# Designing a minibinder against an ArsR-type helix-turn-helix protein

The target is an HTH arsR-type domain-containing protein, possibly just one domain of it. The site is a mostly helical surface with hydrophobic side chains bordered by charged ones. No experimental measurements are involved here: structures and binding effects alike are computational predictions.

Target sequence: MLEALFGNSTIEKILFTLLVYGEGYALGIAKTFNAPVNRIQQQLRRLENGGIVASRLIGKVRIYSLNPRYPFLKELQAFLTKAYEFIPEKEKEAYYRKRTRPRRAGKPL

Starting binder, 75 residues: MEEEEEDEKSEILEIYEDLFEWLARTAEALMELLEEAIKSGNGEEIEEVKELIKLLAKLARKLAAEAEKMKKKQS

Here is the predicted structure of the unmutated complex.
């Protein structure tokens, strides 16, 4: 139904994951969307090089998040938050199993 | 580890090109969605899609200004 609107690109999958969970890692995102991890890593690296996301090592895992220093972060977040409302409920359940609202309950997992 | 300072400028411009392509495809899809909402007479959906288009335009304008600054710094 809304397949043409969102969910077609790796950029969208990464940005919505980071919006919903606050952070993410390449393997987890790749598993969620059944995508090659190398493609996810490449896109995360490009986003980091552009200053849109930032990363840190936490234990053995590199964790990515939206960069709080990015000058257009508010505009990006506002757009993504509104766009998320257009994602079908079954897609939210399939890819964003946790709550669809910004809560930090599952962060360490 | 290789130093890739020359590639840094190229990669930054490439990211903005990717973002503009994404924004353009999104705008096209939103225009189709708006047209569909108008045909079905769904006033609530029309308003929601218009708001999303407004947010997209604001983001696109800011990214365009940044990309122009990056081009001038290539000299």

Binder helix 1 runs past the target's Arg46, Ile11 and Phe6, while helix 2 follows its Phe72, Phe79 and Phe86. Each variant is built on the current lead, initially the starting binder, and compared with it. Substitutions always refer to the binder.

## The middle of helix 1 and the target's Phe86 region

It seems that Trp22Glu/Ala29Gly/Leu52Phe is unfavorable to predicted binding. Binder Trp22 packs against target Ile11, Glu12, Leu15 and Phe79. Glutamate gives up the hydrophobic contacts and, despite a hydrogen bond to target Ser9, puts negative charge beside Glu12, a plausible cost. Gly29 nearly loses target Leu5, while Phe52 keeps leucine's partners.

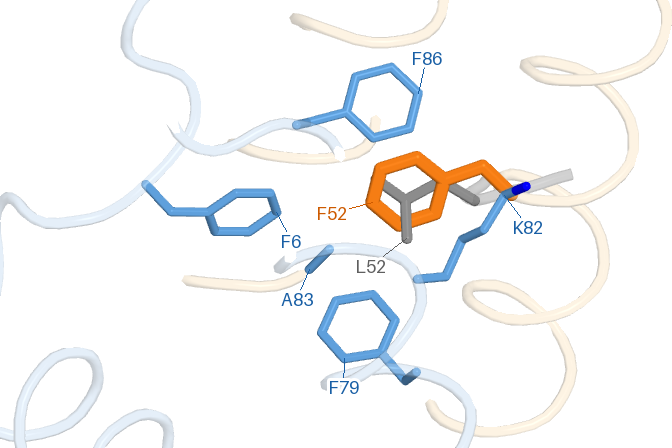
Leu52Phe beside target Phe6, Phe79, Lys82 and Phe86, with the old side chain gray, the new one orange and target residues blue. Only one of the repeated predictions is pictured each time, with dashes for its possible hydrogen bonds; the discussion ignores those that don't recur across predictions.

Trp22Tyr/Glu48Asn, applied to the starting binder, yields a tighter binder in the model and becomes the current lead. Tyrosine packs less widely than tryptophan but keeps a hydrogen bond to target Glu12. Asn48 trades a salt bridge with target Lys82 for a hydrogen bond and removes a negative charge near target Glu85. That relief may help, though neither substitution is tested alone.

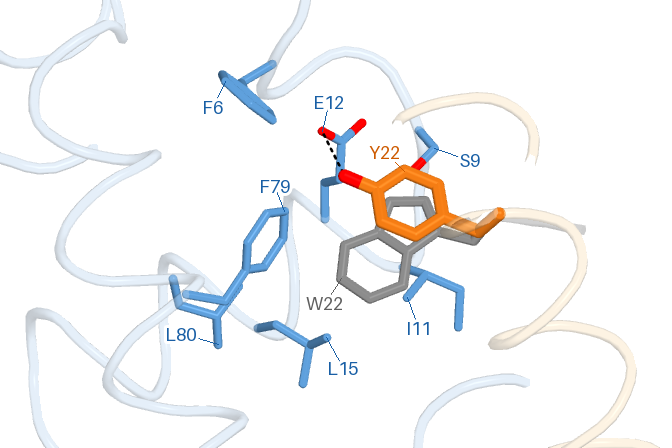
Trp22Tyr with target Ile11, Glu12, Leu15 and Phe79.

## The target's Arg46 patch and Phe72 corner

What Glu11Asp/Ile15Thr produces is essentially unaltered predicted binding, so the lead stays. Binder Thr15 hydrogen-bonds to the backbone of target Arg46 and packs against Leu47 and Gly50 there. The shorter Asp11 loses glutamate's hydrogen bond to target Asn49, so a gain and a loss may cancel.

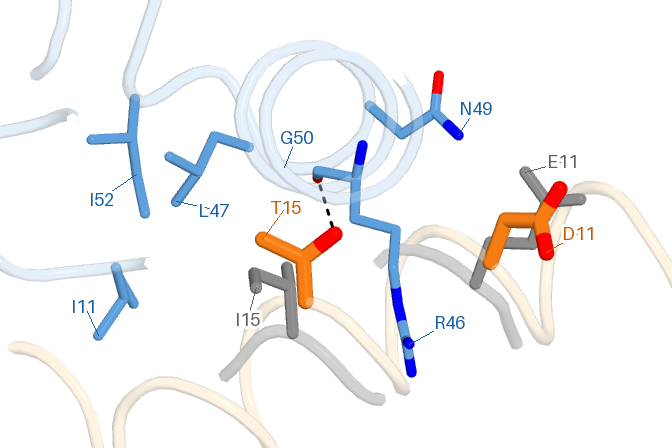
Ile15Thr and Glu11Asp near target Arg46, Leu47, Asn49 and Gly50.

Leu23Met/Leu59Ile/Lys62Trp appears strongly unfavorable to predicted binding. The model cannot place this variant reliably, leaving no new contacts to interpret. In the lead, binder Leu59 sits against target Glu75, Leu76 and Phe79, Lys62 forms a salt bridge with that Glu75, and Leu23 has no consistent partner. Altered branching beside a bulky indole might fit poorly.

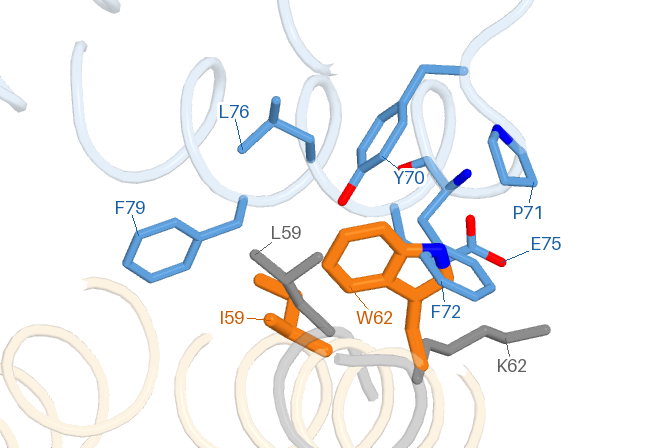
Leu59Ile and Lys62Trp laid onto the earlier design's pose, near target Phe72, Glu75, Leu76 and Phe79.

Ile15Thr/Leu33Arg/Lys62Leu yields a binder predicted to be tighter, and it takes over as the current lead. Thr15 again bonds to the target's Arg46 backbone, now also touching Ile52. Arg33 moves from the target's N-terminus to its Phe86. Leu62 gives up the salt bridge but still packs against target Phe72 and Glu75, and a nonpolar side chain plausibly suits that ring. The credit cannot be divided among the three.

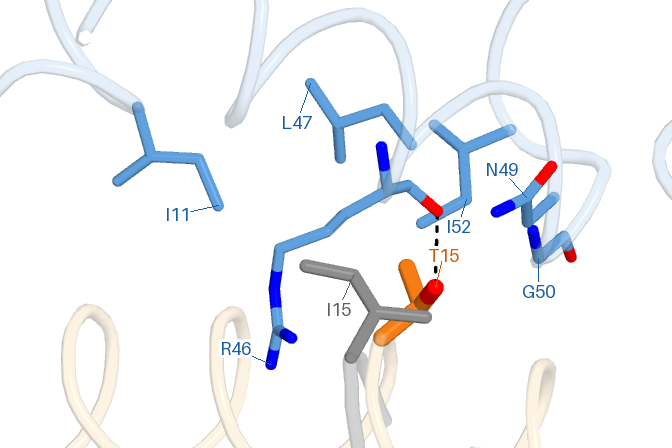
Ile15Thr with target Arg46, Leu47, Gly50 and Ile52.

## The early turns of helix 1

What Ile12Val/Tyr16His produces is about the same predicted binding, and it is not kept. The smaller valine no longer reaches target Gly50, while histidine replaces packing against target Tyr70 with a hydrogen bond. This edge seems to tolerate modest trimming.

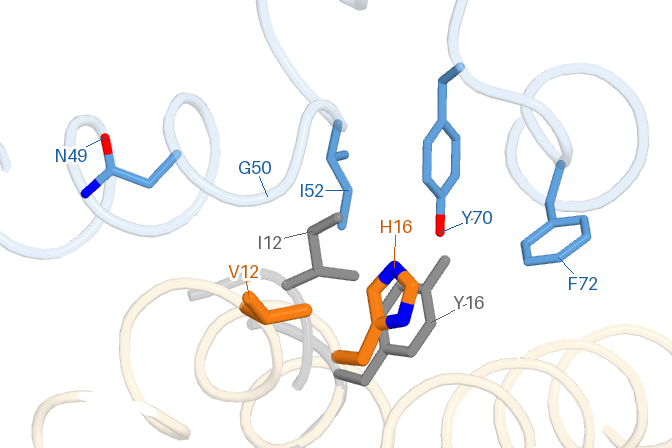
Tyr16His and Ile12Val near target Gly50 and Tyr70.

Glu14Arg/Tyr16His likewise seems inconsequential for computed binding. Arg14 turns a salt bridge with target Arg46 into a close approach of like charges, though it packs against that side chain. His16 bonds to target Tyr70 and touches Phe72. The exchange suggests that binder Glu14's salt bridge is dispensable.

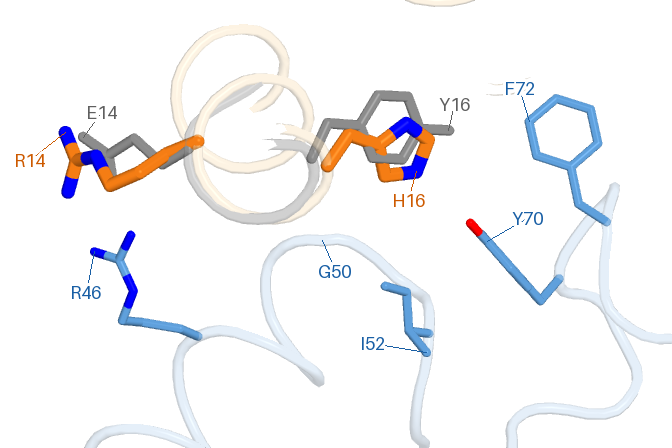
Tyr16His and Glu14Arg near target Arg46, Tyr70 and Phe72.

Glu14Arg/Leu19Met/Leu52Phe yields a binder modelled as equivalent to the current lead, which stays. Arg14 again sits near target Arg46. Flexible Met19 extends leucine's contact with target Ile11 to Leu15 and Ile52. Phe52 adds target Leu5, but binder Leu55 loses target Phe79, so the extra packing comes with a trade.

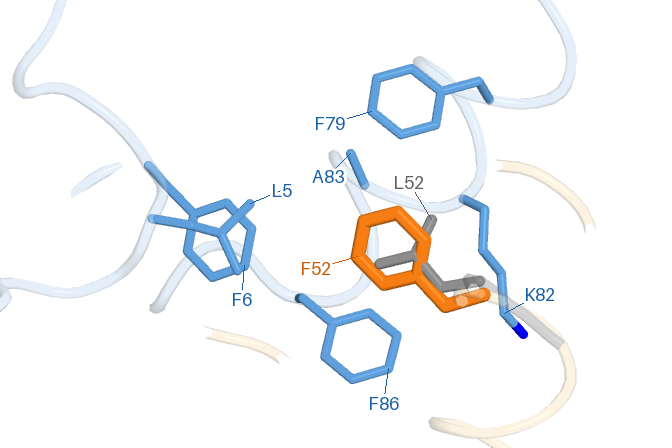
Leu52Phe among target Leu5, Phe79, Lys82, Ala83 and Phe86.

What Thr15Val/Leu55Gln produces is weaker predicted binding. Valine matches threonine's shape but lacks its hydroxyl, and the bond to the target's Arg46 backbone disappears. Polar Gln55 leaves target Ala78 and Phe79, keeping only Lys82, which itself loses its polar links to binder Asn48 and Glu51. Either substitution could be responsible.

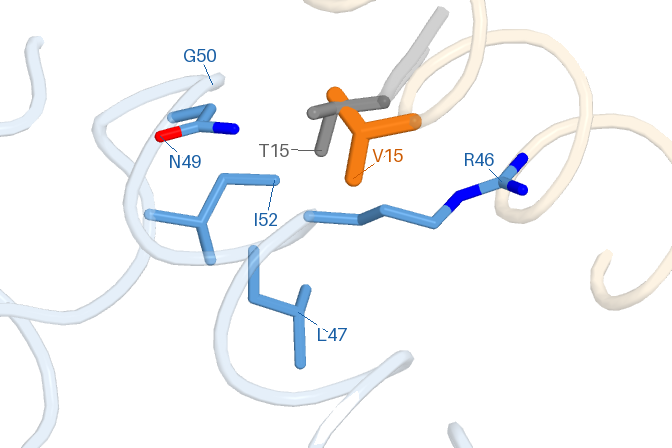
Thr15Val beside target Arg46, Leu47, Gly50 and Ile52.

Thr15Trp/Thr26Val/Leu63Met also looks unfavorable in the prediction. Trp15 retains threonine's partners, including the backbone bond, but binder Glu14 and Asp18 lose their links to target Arg46 and Gln43, respectively, perhaps because the large ring displaces its neighbors. Val26 keeps target Phe6 but loses Phe79, and Met63 shifts from target Phe72 to Tyr70.

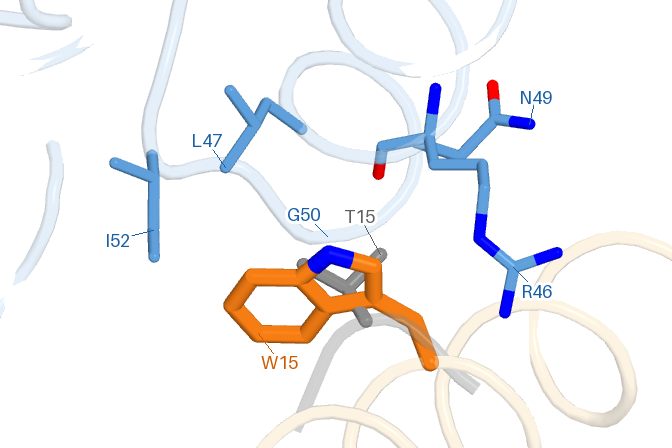
Thr15Trp beside target Arg46, Leu47, Gly50 and Ile52.

## Helix 2 along the target's Glu75 and Phe79

Glu14Lys/Leu59Lys/Leu62Ile yields a far looser binder by prediction. No dependable pose emerges, so any explanation is tentative. Lys59 would bring charge to where leucine meets target Leu76 and Phe79, Ile62 changes the branching beside target Phe72, and Lys14 reverses a charge facing target Arg46. Since arginine is tolerated at binder position 14, the helix 2 changes are the likelier cause.

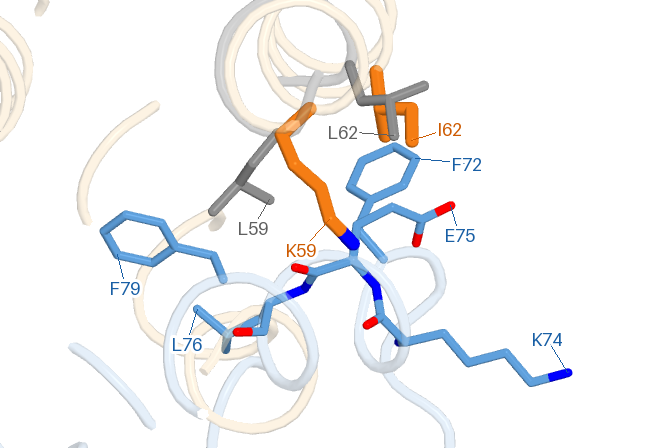
Leu59Lys and Leu62Ile laid onto the earlier design's pose, near target Phe72, Glu75, Leu76 and Phe79.

What Tyr16His/Arg33Gln/Leu59Asn produces is virtually unchanged predicted binding, and the lead stands. Asn59 loses leucine's packing on target Leu76 and Phe79 but hydrogen-bonds to the backbone of Glu75 and Leu76, which may compensate. Gln33 leaves target Phe86 for the Met1 backbone, while His16 leaves target Tyr70 and only grazes Gly50.

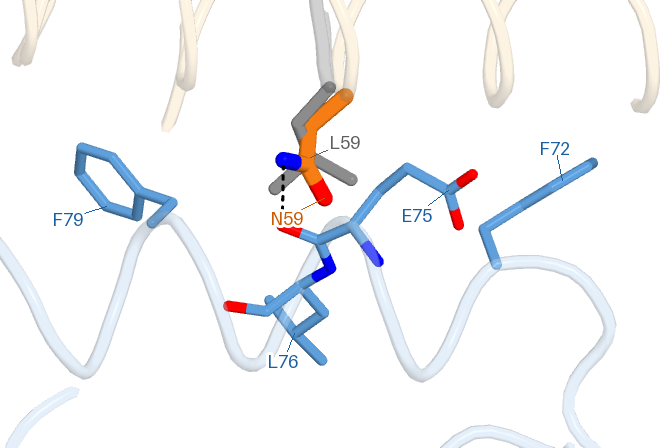
Leu59Asn with target Phe72, Glu75, Leu76 and Phe79.

It seems that Asn48Ile/Leu55Met/Leu59Asn is unfavorable to modelled binding. Asn59 makes the same backbone bonds as in the preceding variant, which shifts suspicion to its companions. Ile48 keeps target Phe86 but cannot hydrogen-bond to Lys82. Met55 retains target Ala78, Phe79 and Lys82, so any cost there is not evident from its contacts.

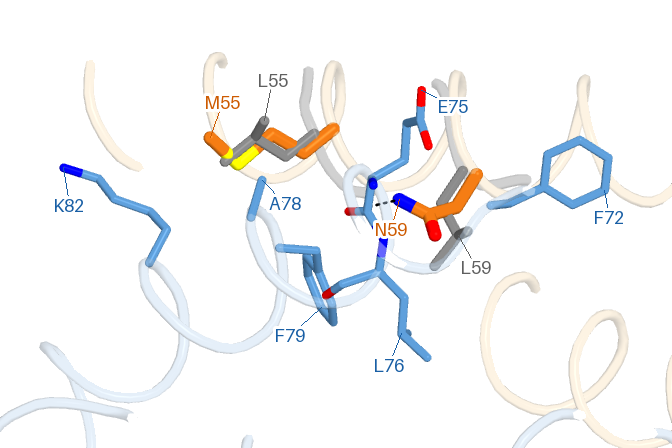
Leu59Asn and Leu55Met along target Glu75, Leu76, Ala78, Phe79 and Lys82.

## The hydrophobic center and its rim

Glu14Arg/Leu19Met/Leu63Met, applied to the current lead, yields a tighter predicted binder and is carried forward. Met19 again reaches target Ile11, Leu15 and Ile52. Arg14 now hardly meets target Arg46, Met63 keeps leucine's contact with target Phe72, and binder Tyr22 loses its bond to target Glu12. The same substitutions at 14 and 19 are neutral alongside Leu52Phe, so keeping Leu52, adding Met63, or both may make the difference.

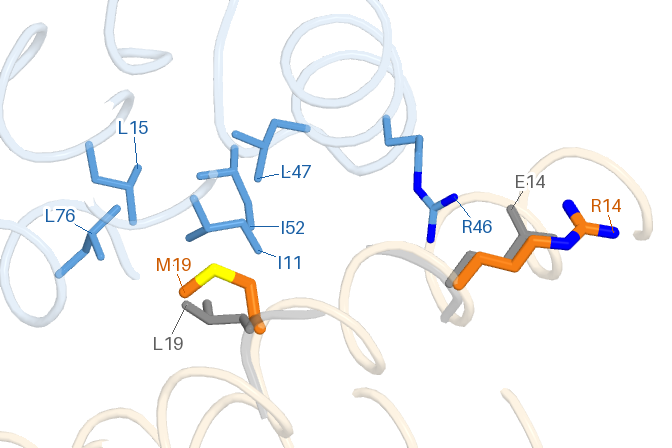
Leu19Met and Glu14Arg near target Ile11, Leu15, Arg46 and Ile52.

What Glu11Asp/Leu13Ile/Leu55Ile produces is weaker computed binding. Asp11 only brushes target Asn49, where glutamate packs, and binder position 13 has no regular partner either way. Ile55 keeps leucine's partners, yet binder Asn48 loses target Phe86 and binder Met63 loses target Phe72. Beta-branching may subtly reseat helix 2.

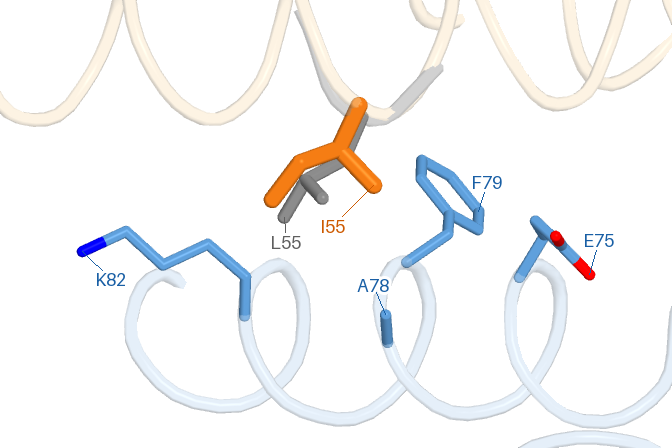
Leu55Ile with target Glu75, Ala78, Phe79 and Lys82.

Glu11Asp/Tyr16His/Val49Thr appears unfavorable to predicted binding as well. Asp11 again falls short of packing on target Asn49, and His16 loses both packing and hydrogen bonding with target Tyr70. Thr49 keeps target Phe86 but offers it a more polar surface. Asp11 and His16 each appear in neutral variants, so the cost may come from Thr49 or from accumulated losses.

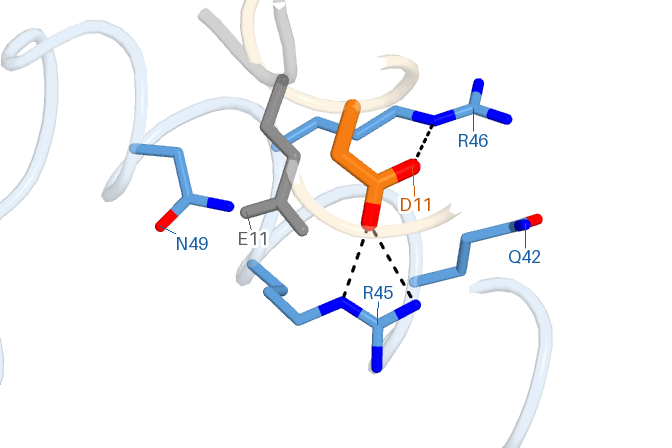
Glu11Asp near target Arg45, Arg46 and Asn49, with the old binder laid onto the new pose.

Ile12Asn/Leu23Phe/Glu45Ser yields a much looser binder in the model. Asn12 only skims target Gly50, where isoleucine packs, Phe23 loses leucine's contact with target Phe79, and position 45 stays marginal. Binder Tyr16, Asp18 and Met19 also lose contacts with target Tyr70, Gln43 and Leu15, respectively. This suggests that helix 1 shifts, perhaps to accommodate the phenyl ring.

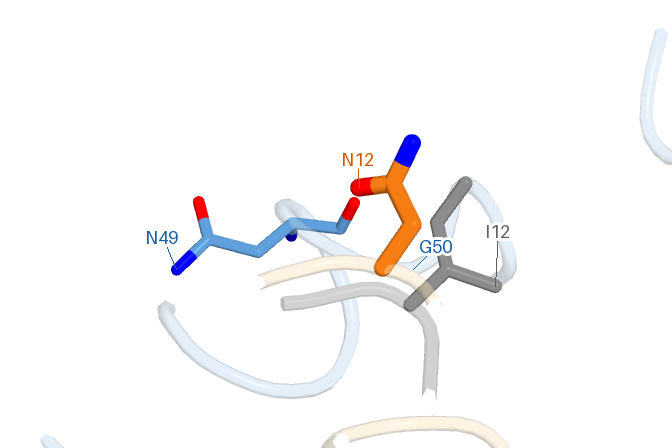
Ile12Asn beside target Asn49 and Gly50.

## What the target wants from a binder

The best design overall carries Glu14Arg/Ile15Thr/Leu19Met/Trp22Tyr/Leu33Arg/Glu48Asn/Lys62Leu/Leu63Met. It is predicted to bind far better than the start, with a confidently modelled interface.

Final binder: MEEEEEDEKSEILRTYEDMFEYLARTAEALMERLEEAIKSGNGEEIENVKELIKLLAKLARLMAAEAEKMKKKQS

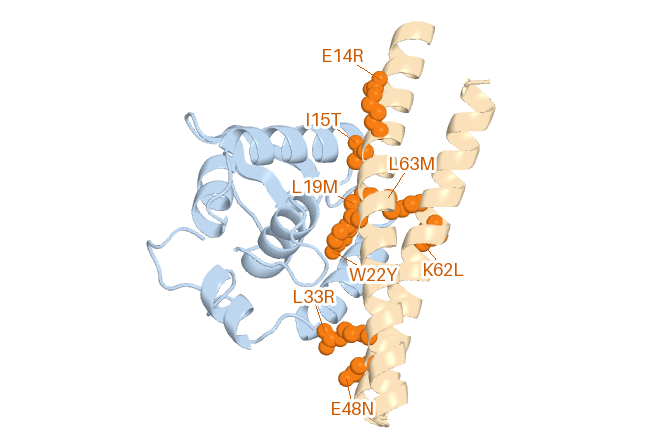
The whole final complex, with the target pale blue, the binder pale orange and side chains that differ from the start as orange spheres.

The predictions favor a mostly aliphatic face on helix 2. Binder Leu52, Leu55, Leu56 and Leu59 surround target Phe79, while Leu62 and Met63 cover target Phe72. Leucine looks safest at 55, since every variant replacing it fares worse, although 59 can accept an asparagine that bonds to the target backbone. Neutral, polar Asn48 suits target Lys82, with binder Glu51 supplying the salt bridge.

On helix 1, they favor a small hydroxyl side chain at 15 for the target's Arg46 backbone, a flexible hydrophobe at 19 for its Ile11, Leu15 and Ile52, and an aromatic at 22 beside its Ile11 and Phe79. Binder Asp18 pairs with target Gln43 and Arg46, while position 14 need not be acidic.

Because the substitutions come in groups, the warnings are inferences. The predictions argue against an acid at binder position 22, bulky rings at 15, 23 or 62, lysine at 59, and swapping isoleucine for the leucines at 55, 59 or 62.